Notes on a nanobody against a TusA-family sulfurtransferase, one edit at a time

The residue that stands out at this site is a tryptophan, a broad aromatic surface on a helix of the target, a sulfurtransferase TusA family protein. Around it sit a few methionines, some charged and polar side chains, and the loop with the cysteine that proteins of this family typically use to carry sulfur. The binder was a nanobody, which reaches its target through three loops, CDR1, CDR2 and CDR3.

Everything below is computed: the structures are models, and each verdict came from a prediction of the interface, not from a lab assay. Whether any of these designs really binds is unknown.

Target sequence: MEIKMTLDCKGLSCPMPMMKVAKAMKELNVGEVLEMFGTDPGTKTDLPNWCEKTGNQLIECTDLEGGITKMLIQKA
Starting nanobody: EVKLVESGGGLVQPGGSLRLSCAASGSIDSFFLMGWYRQTPGKQRDLVADIYISGRTNYGDSVKGRFTISRDNTKNTVYLQMNSLKPEDTAVYYCYGRDPDFDAYWGQGTQVTVSS

In silico complex, binder last:
Amino acid sequence: MEIKMTLDCKGLSCPMPMMKVAKAMKELNVGEVLEMFGTDPGTKTDLPNWCEKTGNQLIECTDLEGGITKMLIQKA
Amino acid sequence: EVKLVESGGGLVQPGGSLRLSCAASGSIDSFFLMGWYRQTPGKQRDLVADIYISGRTNYGDSVKGRFTISRDNTKNTVYLQMNSLKPEDTAVYYCYGRDPDFDAYWGQGTQVTVSS
């Protein structure tokens, strides 16, 4: 699975990570993957719900060191 | 065309309660995030509360424990129950919403005045 775009949302709080994801996803084609790194715990709730609302696929949510979460979202 | 229409503002005595409503009209899918900001003259708009489509909420520090936000996703409507009102809560209260693209929509504002 090849990553088309990576967003750095570390240190950003709600709603900023979701705003950046929504904007970036407009630039992706169907099947392409967005990678996002963040530290806001609210995003771990918001992003899956956003995917459900928009039809995009949450492929991965992985907790890394330092309170960082990596998320992969595939454009539908 | 999407419009946000506030209602429920007015004059109330300290310690009183008000309930604000904001309904979206027009052709739009559900807002992902809805909420309220308030503004006093000469100051920036401050977050009062917001609520995501999932029900997740955020409150400004000065209103925690006194205000409760809720929403009806089937009507694109957000409510703000304001209890234990203080003179410091006097402001224009603006409804806002963000669609799934996070484009912002704002209401015209409704005046809340807390005074004896």

Residues are numbered straight along each chain, not by an antibody scheme. The tryptophan is the target's Trp50. In the starting model, the binder's Phe32 (CDR1) lay against it and Asn49, while Pro100 (CDR3) made a backbone hydrogen bond to it. Phe102 (CDR3) covered the target's Met18, Met19 and Ala22, and Arg56 (CDR2) formed a salt bridge with Asp46. Each design was compared with the reference, meaning the best design so far, and its edits were kept only if it was predicted to do better.

My guess, going by the model, is that S54V weakens binding. Ser54 of the binder sits in CDR2, where it hydrogen-bonded to the target's Asn49. Valine still rested against Asn49 but had no polar group to offer it, which probably explains the loss. The reference stayed as it was.

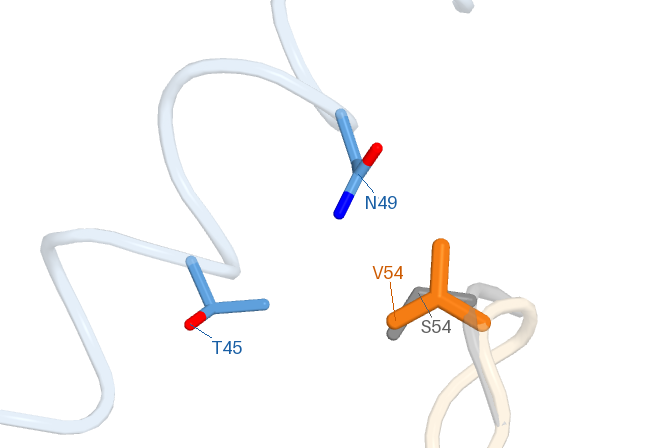
S54V in close-up, with the old side chain in gray, the new one in orange, and the target's Thr45 and Asn49 in blue. Dashes in these pictures mark polar contacts in a single prediction; some don't hold up in repeat predictions, and the text doesn't count them.

Relative to the reference, S54L was predicted to make the interaction with the target weaker. The larger leucine also touched Asn49, and it too gave up the serine's hydrogen bond. More greasy surface apparently did not repay a lost polar contact beside a polar amide.

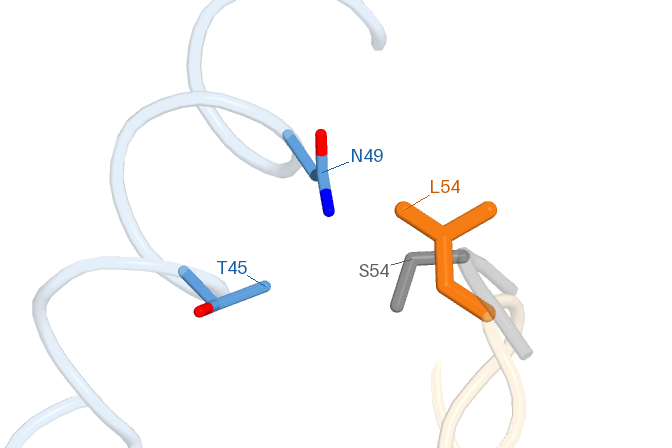
S54L, shown with the target's Thr45 and Asn49.

The binder bearing D103Y was predicted to stick to the target worse than the reference. Asp103, in CDR3, had only a slight contact with the target's Lys26, and the tyrosine had no steady contact at all. Losing a negative charge near a lysine may have contributed, though so faint a contact explains only part of it.

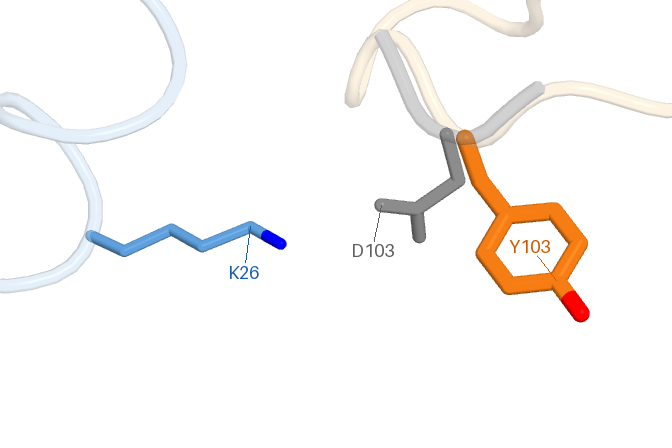
D103Y, shown with the target's Lys26.

When S30Q was put into the binder, predicted affinity for the target held about level. Ser30, in CDR1, had only grazed the target's Lys53, whereas glutamine hydrogen-bonded to it. A lysine can satisfy itself with water, so the new bond may have gained little overall. The edit was not carried forward.

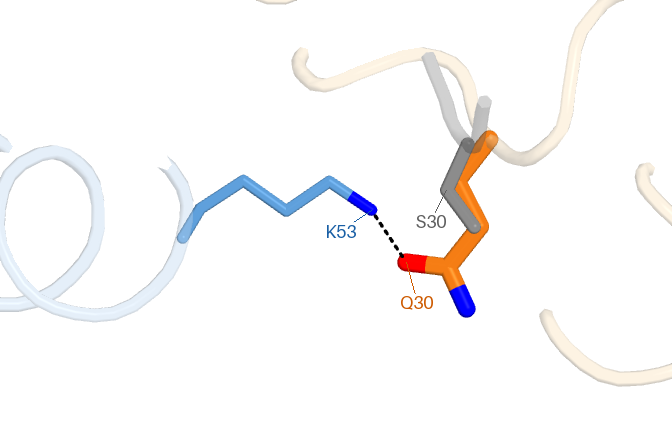
S30Q, shown with the target's Lys53.

Should the binder carry S30T + R56S, its affinity for the target is predicted to fall a long way. Arg56 had been lying against the target's Gly42 and Thr45 while pairing with Asp46. The model gave no reliable placement for either new side chain, so their contacts can't be read. Serine has no charge to offer Asp46, which makes the arginine's loss a likely factor, but the two edits were not separated.

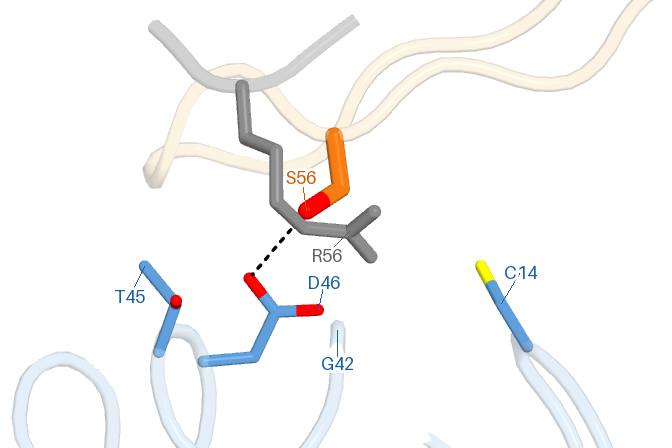
The R56S part of S30T + R56S, shown with the target's Cys14, Gly42, Thr45 and Asp46.

My guess, again from the model, is that F32P weakens binding. Phe32 had covered both Asn49 and Trp50 of the target; proline reached only Trp50. The binder's Ser54 picked up a hydrogen bond to Asp46, but that did not make up the difference. Presumably the small, non-aromatic ring was a poorer partner for the tryptophan.

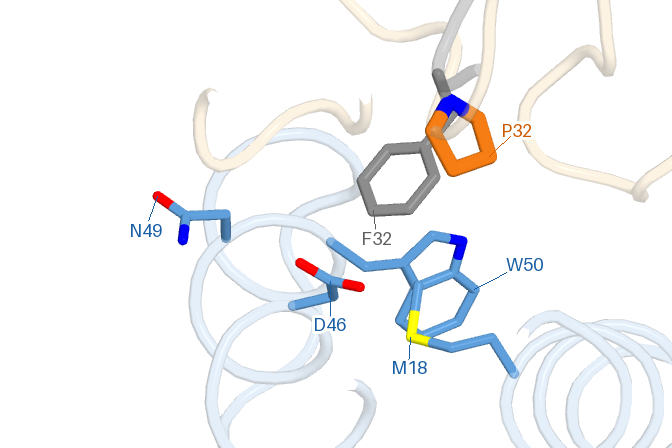
F32P, shown with the target's Met18, Asp46, Asn49 and Trp50.

Relative to the reference, S30Y + F102K was predicted to make the interaction with the target far weaker. Phe102 had been covering Met18, Met19 and Ala22, a hydrophobic patch. Neither replacement had a dependable position in the model. A charged lysine is a poor match for that patch and may well be the main problem, although S30Y came with it.

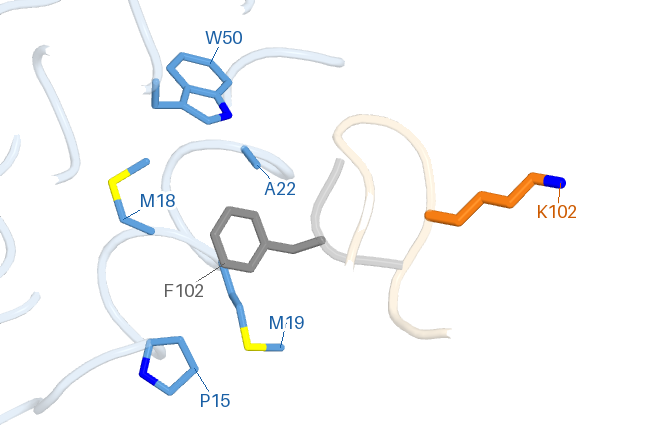
The F102K part of S30Y + F102K, laid onto the earlier design's pose, with the target's Pro15, Met18, Met19, Ala22 and Trp50.

The binder bearing Y52F was predicted to stick to the target about as well as the reference. Tyr52, in CDR2, lay against the target's Asp46; phenylalanine did the same and also reached Cys14. The tyrosine's hydroxyl had shown no hydrogen bond to the target, so removing it probably cost little. Tyr52 stayed in the reference.

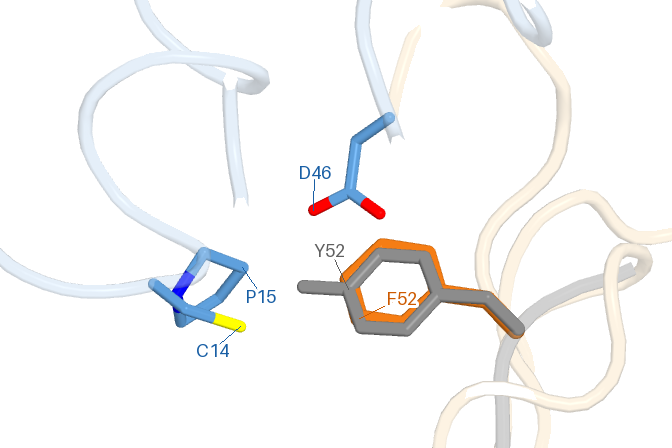
Y52F, shown with the target's Cys14, Pro15 and Asp46.

When Y52R + D101Y went into the binder, predicted affinity for the target fell. Tyr52 had rested on Asp46, and Asp101, in CDR3, on Lys26. The new side chains could not be placed with any certainty. Arginine near Asp46 sounds attractive on charge alone, but the pair also removed the negative charge beside Lys26, and the model can't say which edit did the harm.

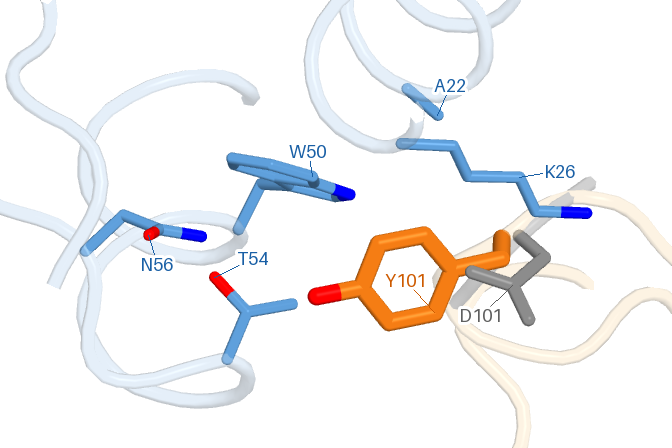
The D101Y part of Y52R + D101Y, shown with the target's Ala22, Lys26, Trp50, Thr54 and Asn56.

Should the binder carry S30N + D101N, its affinity for the target is predicted to fall. The contacts hardly moved: Asn30 still grazed Lys53, and Asn101 still lay against Lys26. What did change was charge, since asparagine is neutral where aspartate could attract the lysine. That is a plausible reason, not one the contacts prove.

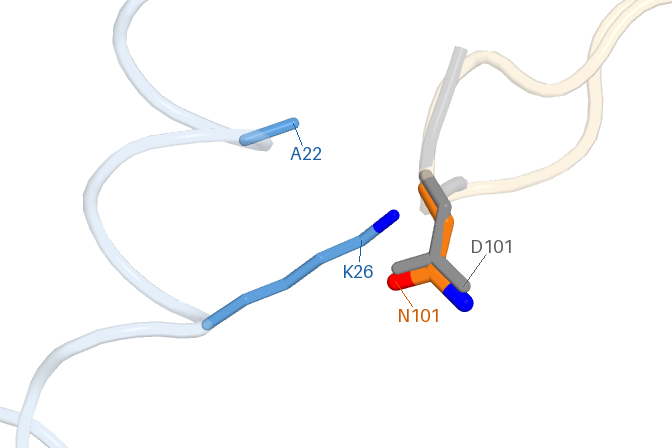
The D101N part of S30N + D101N, shown with the target's Ala22 and Lys26.

My guess, on the model's evidence, is that P100F strengthens binding. Residue 100 kept its backbone hydrogen bond to Trp50, and the phenylalanine covered Thr54 as well as the Lys53 that proline had already touched. Elsewhere on the binder, Phe32 gained Met18 but lost Asn49, and Phe102 gained Pro15. The larger side chain probably helped by burying more surface. P100F was carried forward into the new reference.

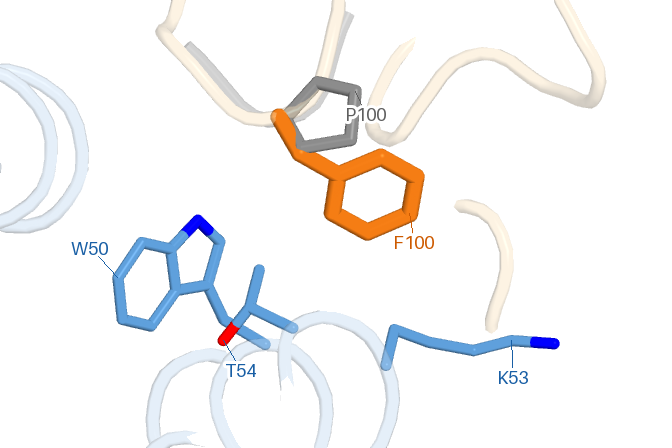
P100F, shown with the target's Trp50, Lys53 and Thr54.

Relative to the reference, I53S was predicted to make the interaction with the target stronger. Ile53, in CDR2, had only brushed Asn49 and Lys53, whereas serine hydrogen-bonded to Asn49. Around it, the binder's Tyr52 gained Pro15, Ser54 gained a hydrogen bond to Asp46, and Arg56 exchanged Thr45 for Cys14. A small polar side chain seems the better match for this polar stretch. I53S joined P100F in the reference.

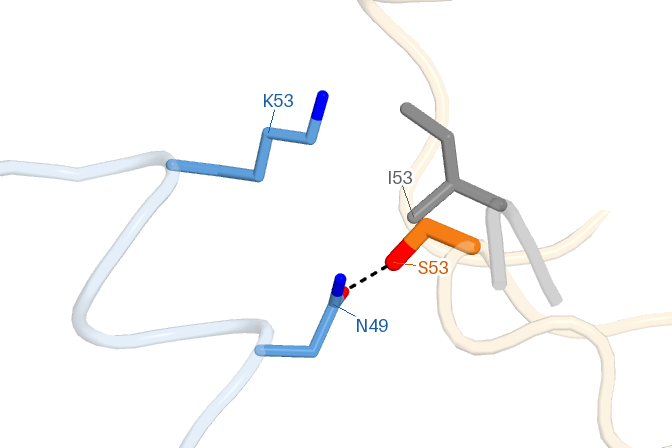
I53S, shown with the target's Asn49 and Lys53.

The binder bearing S54D + R56Q was predicted to stick to the target far worse than the reference. Before the change, Ser54 hydrogen-bonded to Asp46 and Arg56 formed a salt bridge with it. Neither new side chain could be placed reliably. The pair put a negative charge near Asp46 and took a positive one away, which would be expected to hurt, but the shares can't be divided.

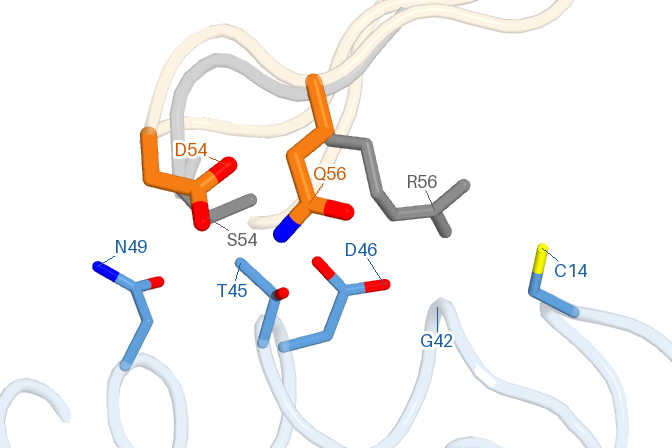
S54D + R56Q, laid onto the earlier design's pose, with the target's Cys14, Gly42, Thr45, Asp46 and Asn49.

When Y52V was put into the binder, predicted affinity for the target fell. Tyr52 had been lying against Pro15 and Asp46; valine made only faint contact with Cys14 and Asp46. The binder's Phe32 also lost its contact with Trp50. Valine is smaller and has no ring, so it likely left this part of the surface poorly covered.

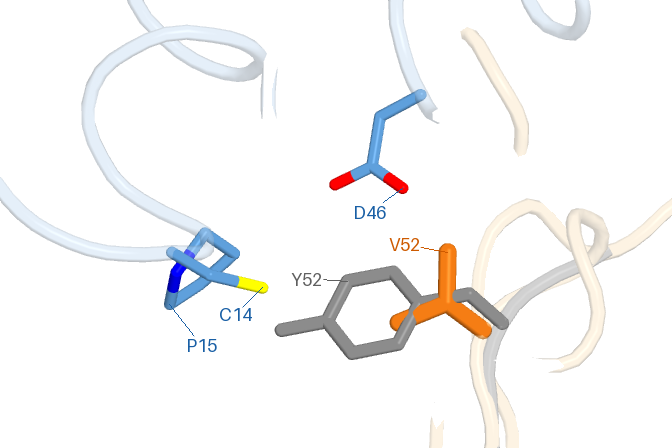
Y52V, shown with the target's Cys14, Pro15 and Asp46.

Should the binder carry S54L, now tried on the newer reference, its affinity for the target is predicted to hold about steady. Leucine lay against Thr45 and Asn49 but gave up the hydrogen bond to Asp46, and nearby Phe32, Tyr52 and Arg56 each lost a contact. Those losses don't explain a level result. One possibility is that Ser53 now supplied the hydrogen bond to Asn49 that Ser54 alone had provided earlier. Ser54 stayed.

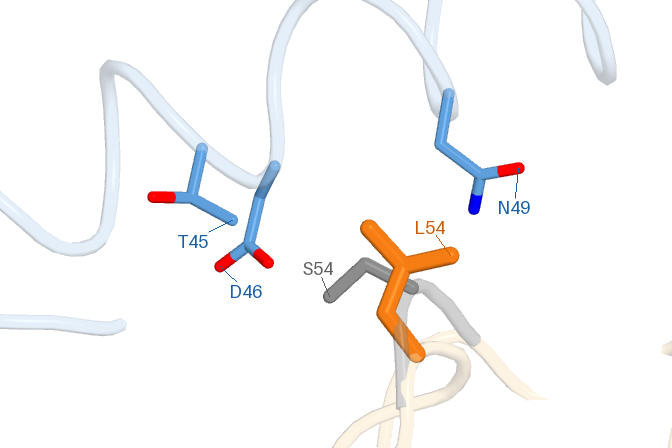
S54L in the newer reference, shown with the target's Thr45, Asp46 and Asn49.

My guess, following the prediction, is that T57I + F102M strengthens binding. Residue 57, in CDR2, had no steady contact with the target before or after. Met102 kept Met18, Met19 and Ala22 but let go of Pro15, while the binder's Arg98 gained Met19. A flexible, greasy methionine plausibly suits a patch lined with methionines, but the edits were not tested apart. Both were carried forward.

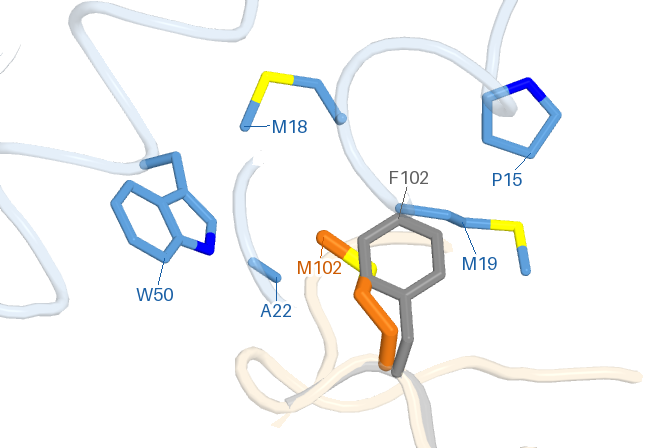
The F102M part of T57I + F102M, shown with the target's Pro15, Met18, Met19, Ala22 and Trp50.

Relative to the reference, S53M was predicted to make the interaction with the target far weaker. Ser53's hydrogen bond to Asn49 disappeared, and methionine found no steady contact of its own. A new salt bridge from the binder's Asp29 to Lys53, and a hydrogen bond from Arg56 to the backbone of Gly42, did not compensate. A long, nonpolar side chain seems a poor fit here.

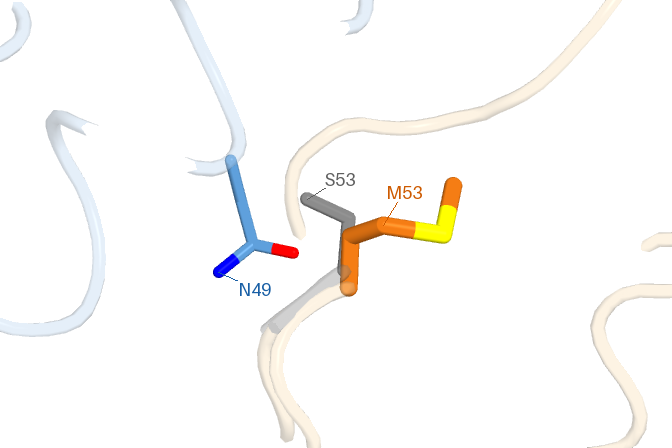
S53M, shown with the target's Asn49.

The best design overall was therefore the starting nanobody with P100F + I53S + T57I + F102M, predicted to bind far more strongly than the start.

Final nanobody: EVKLVESGGGLVQPGGSLRLSCAASGSIDSFFLMGWYRQTPGKQRDLVADIYSSGRINYGDSVKGRFTISRDNTKNTVYLQMNSLKPEDTAVYYCYGRDFDMDAYWGQGTQVTVSS

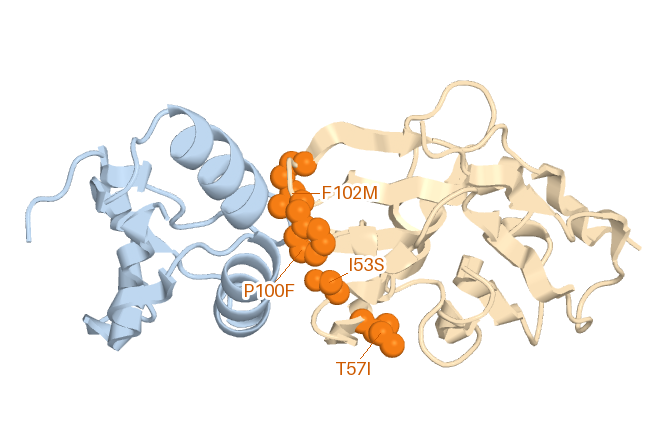
The whole final complex, with the target in pale blue, the binder in pale orange, and the side chains that differ from the start as orange spheres.

So what does this target want from a binder? Around Trp50, the predictions favor aromatic side chains: Phe at 32, where Pro did worse, and Phe at 100, which beat Pro. At 52 they favor an aromatic ring, with Tyr and Phe about equal and Val worse. Against Met18, Met19 and Ala22, position 102 should be hydrophobic: Phe and Met both served, while Lys appeared only in a far weaker pair.

Facing Asn49, a small polar residue at 53 looks best, as Ser beat Ile and Met did badly. Ser at 54 is a sound default, although Leu cost nothing once Ser53 was in place. Near Asp46, keep Arg at 56 and avoid adding negative charge, bearing in mind that both losses of Arg56 came alongside other edits. Near Lys26, keep Asp at 101 and 103; the evidence at 101 comes only from pairs. Position 30 gained nothing from Gln, and 57 touches nothing, so neither looks like the place to seek affinity.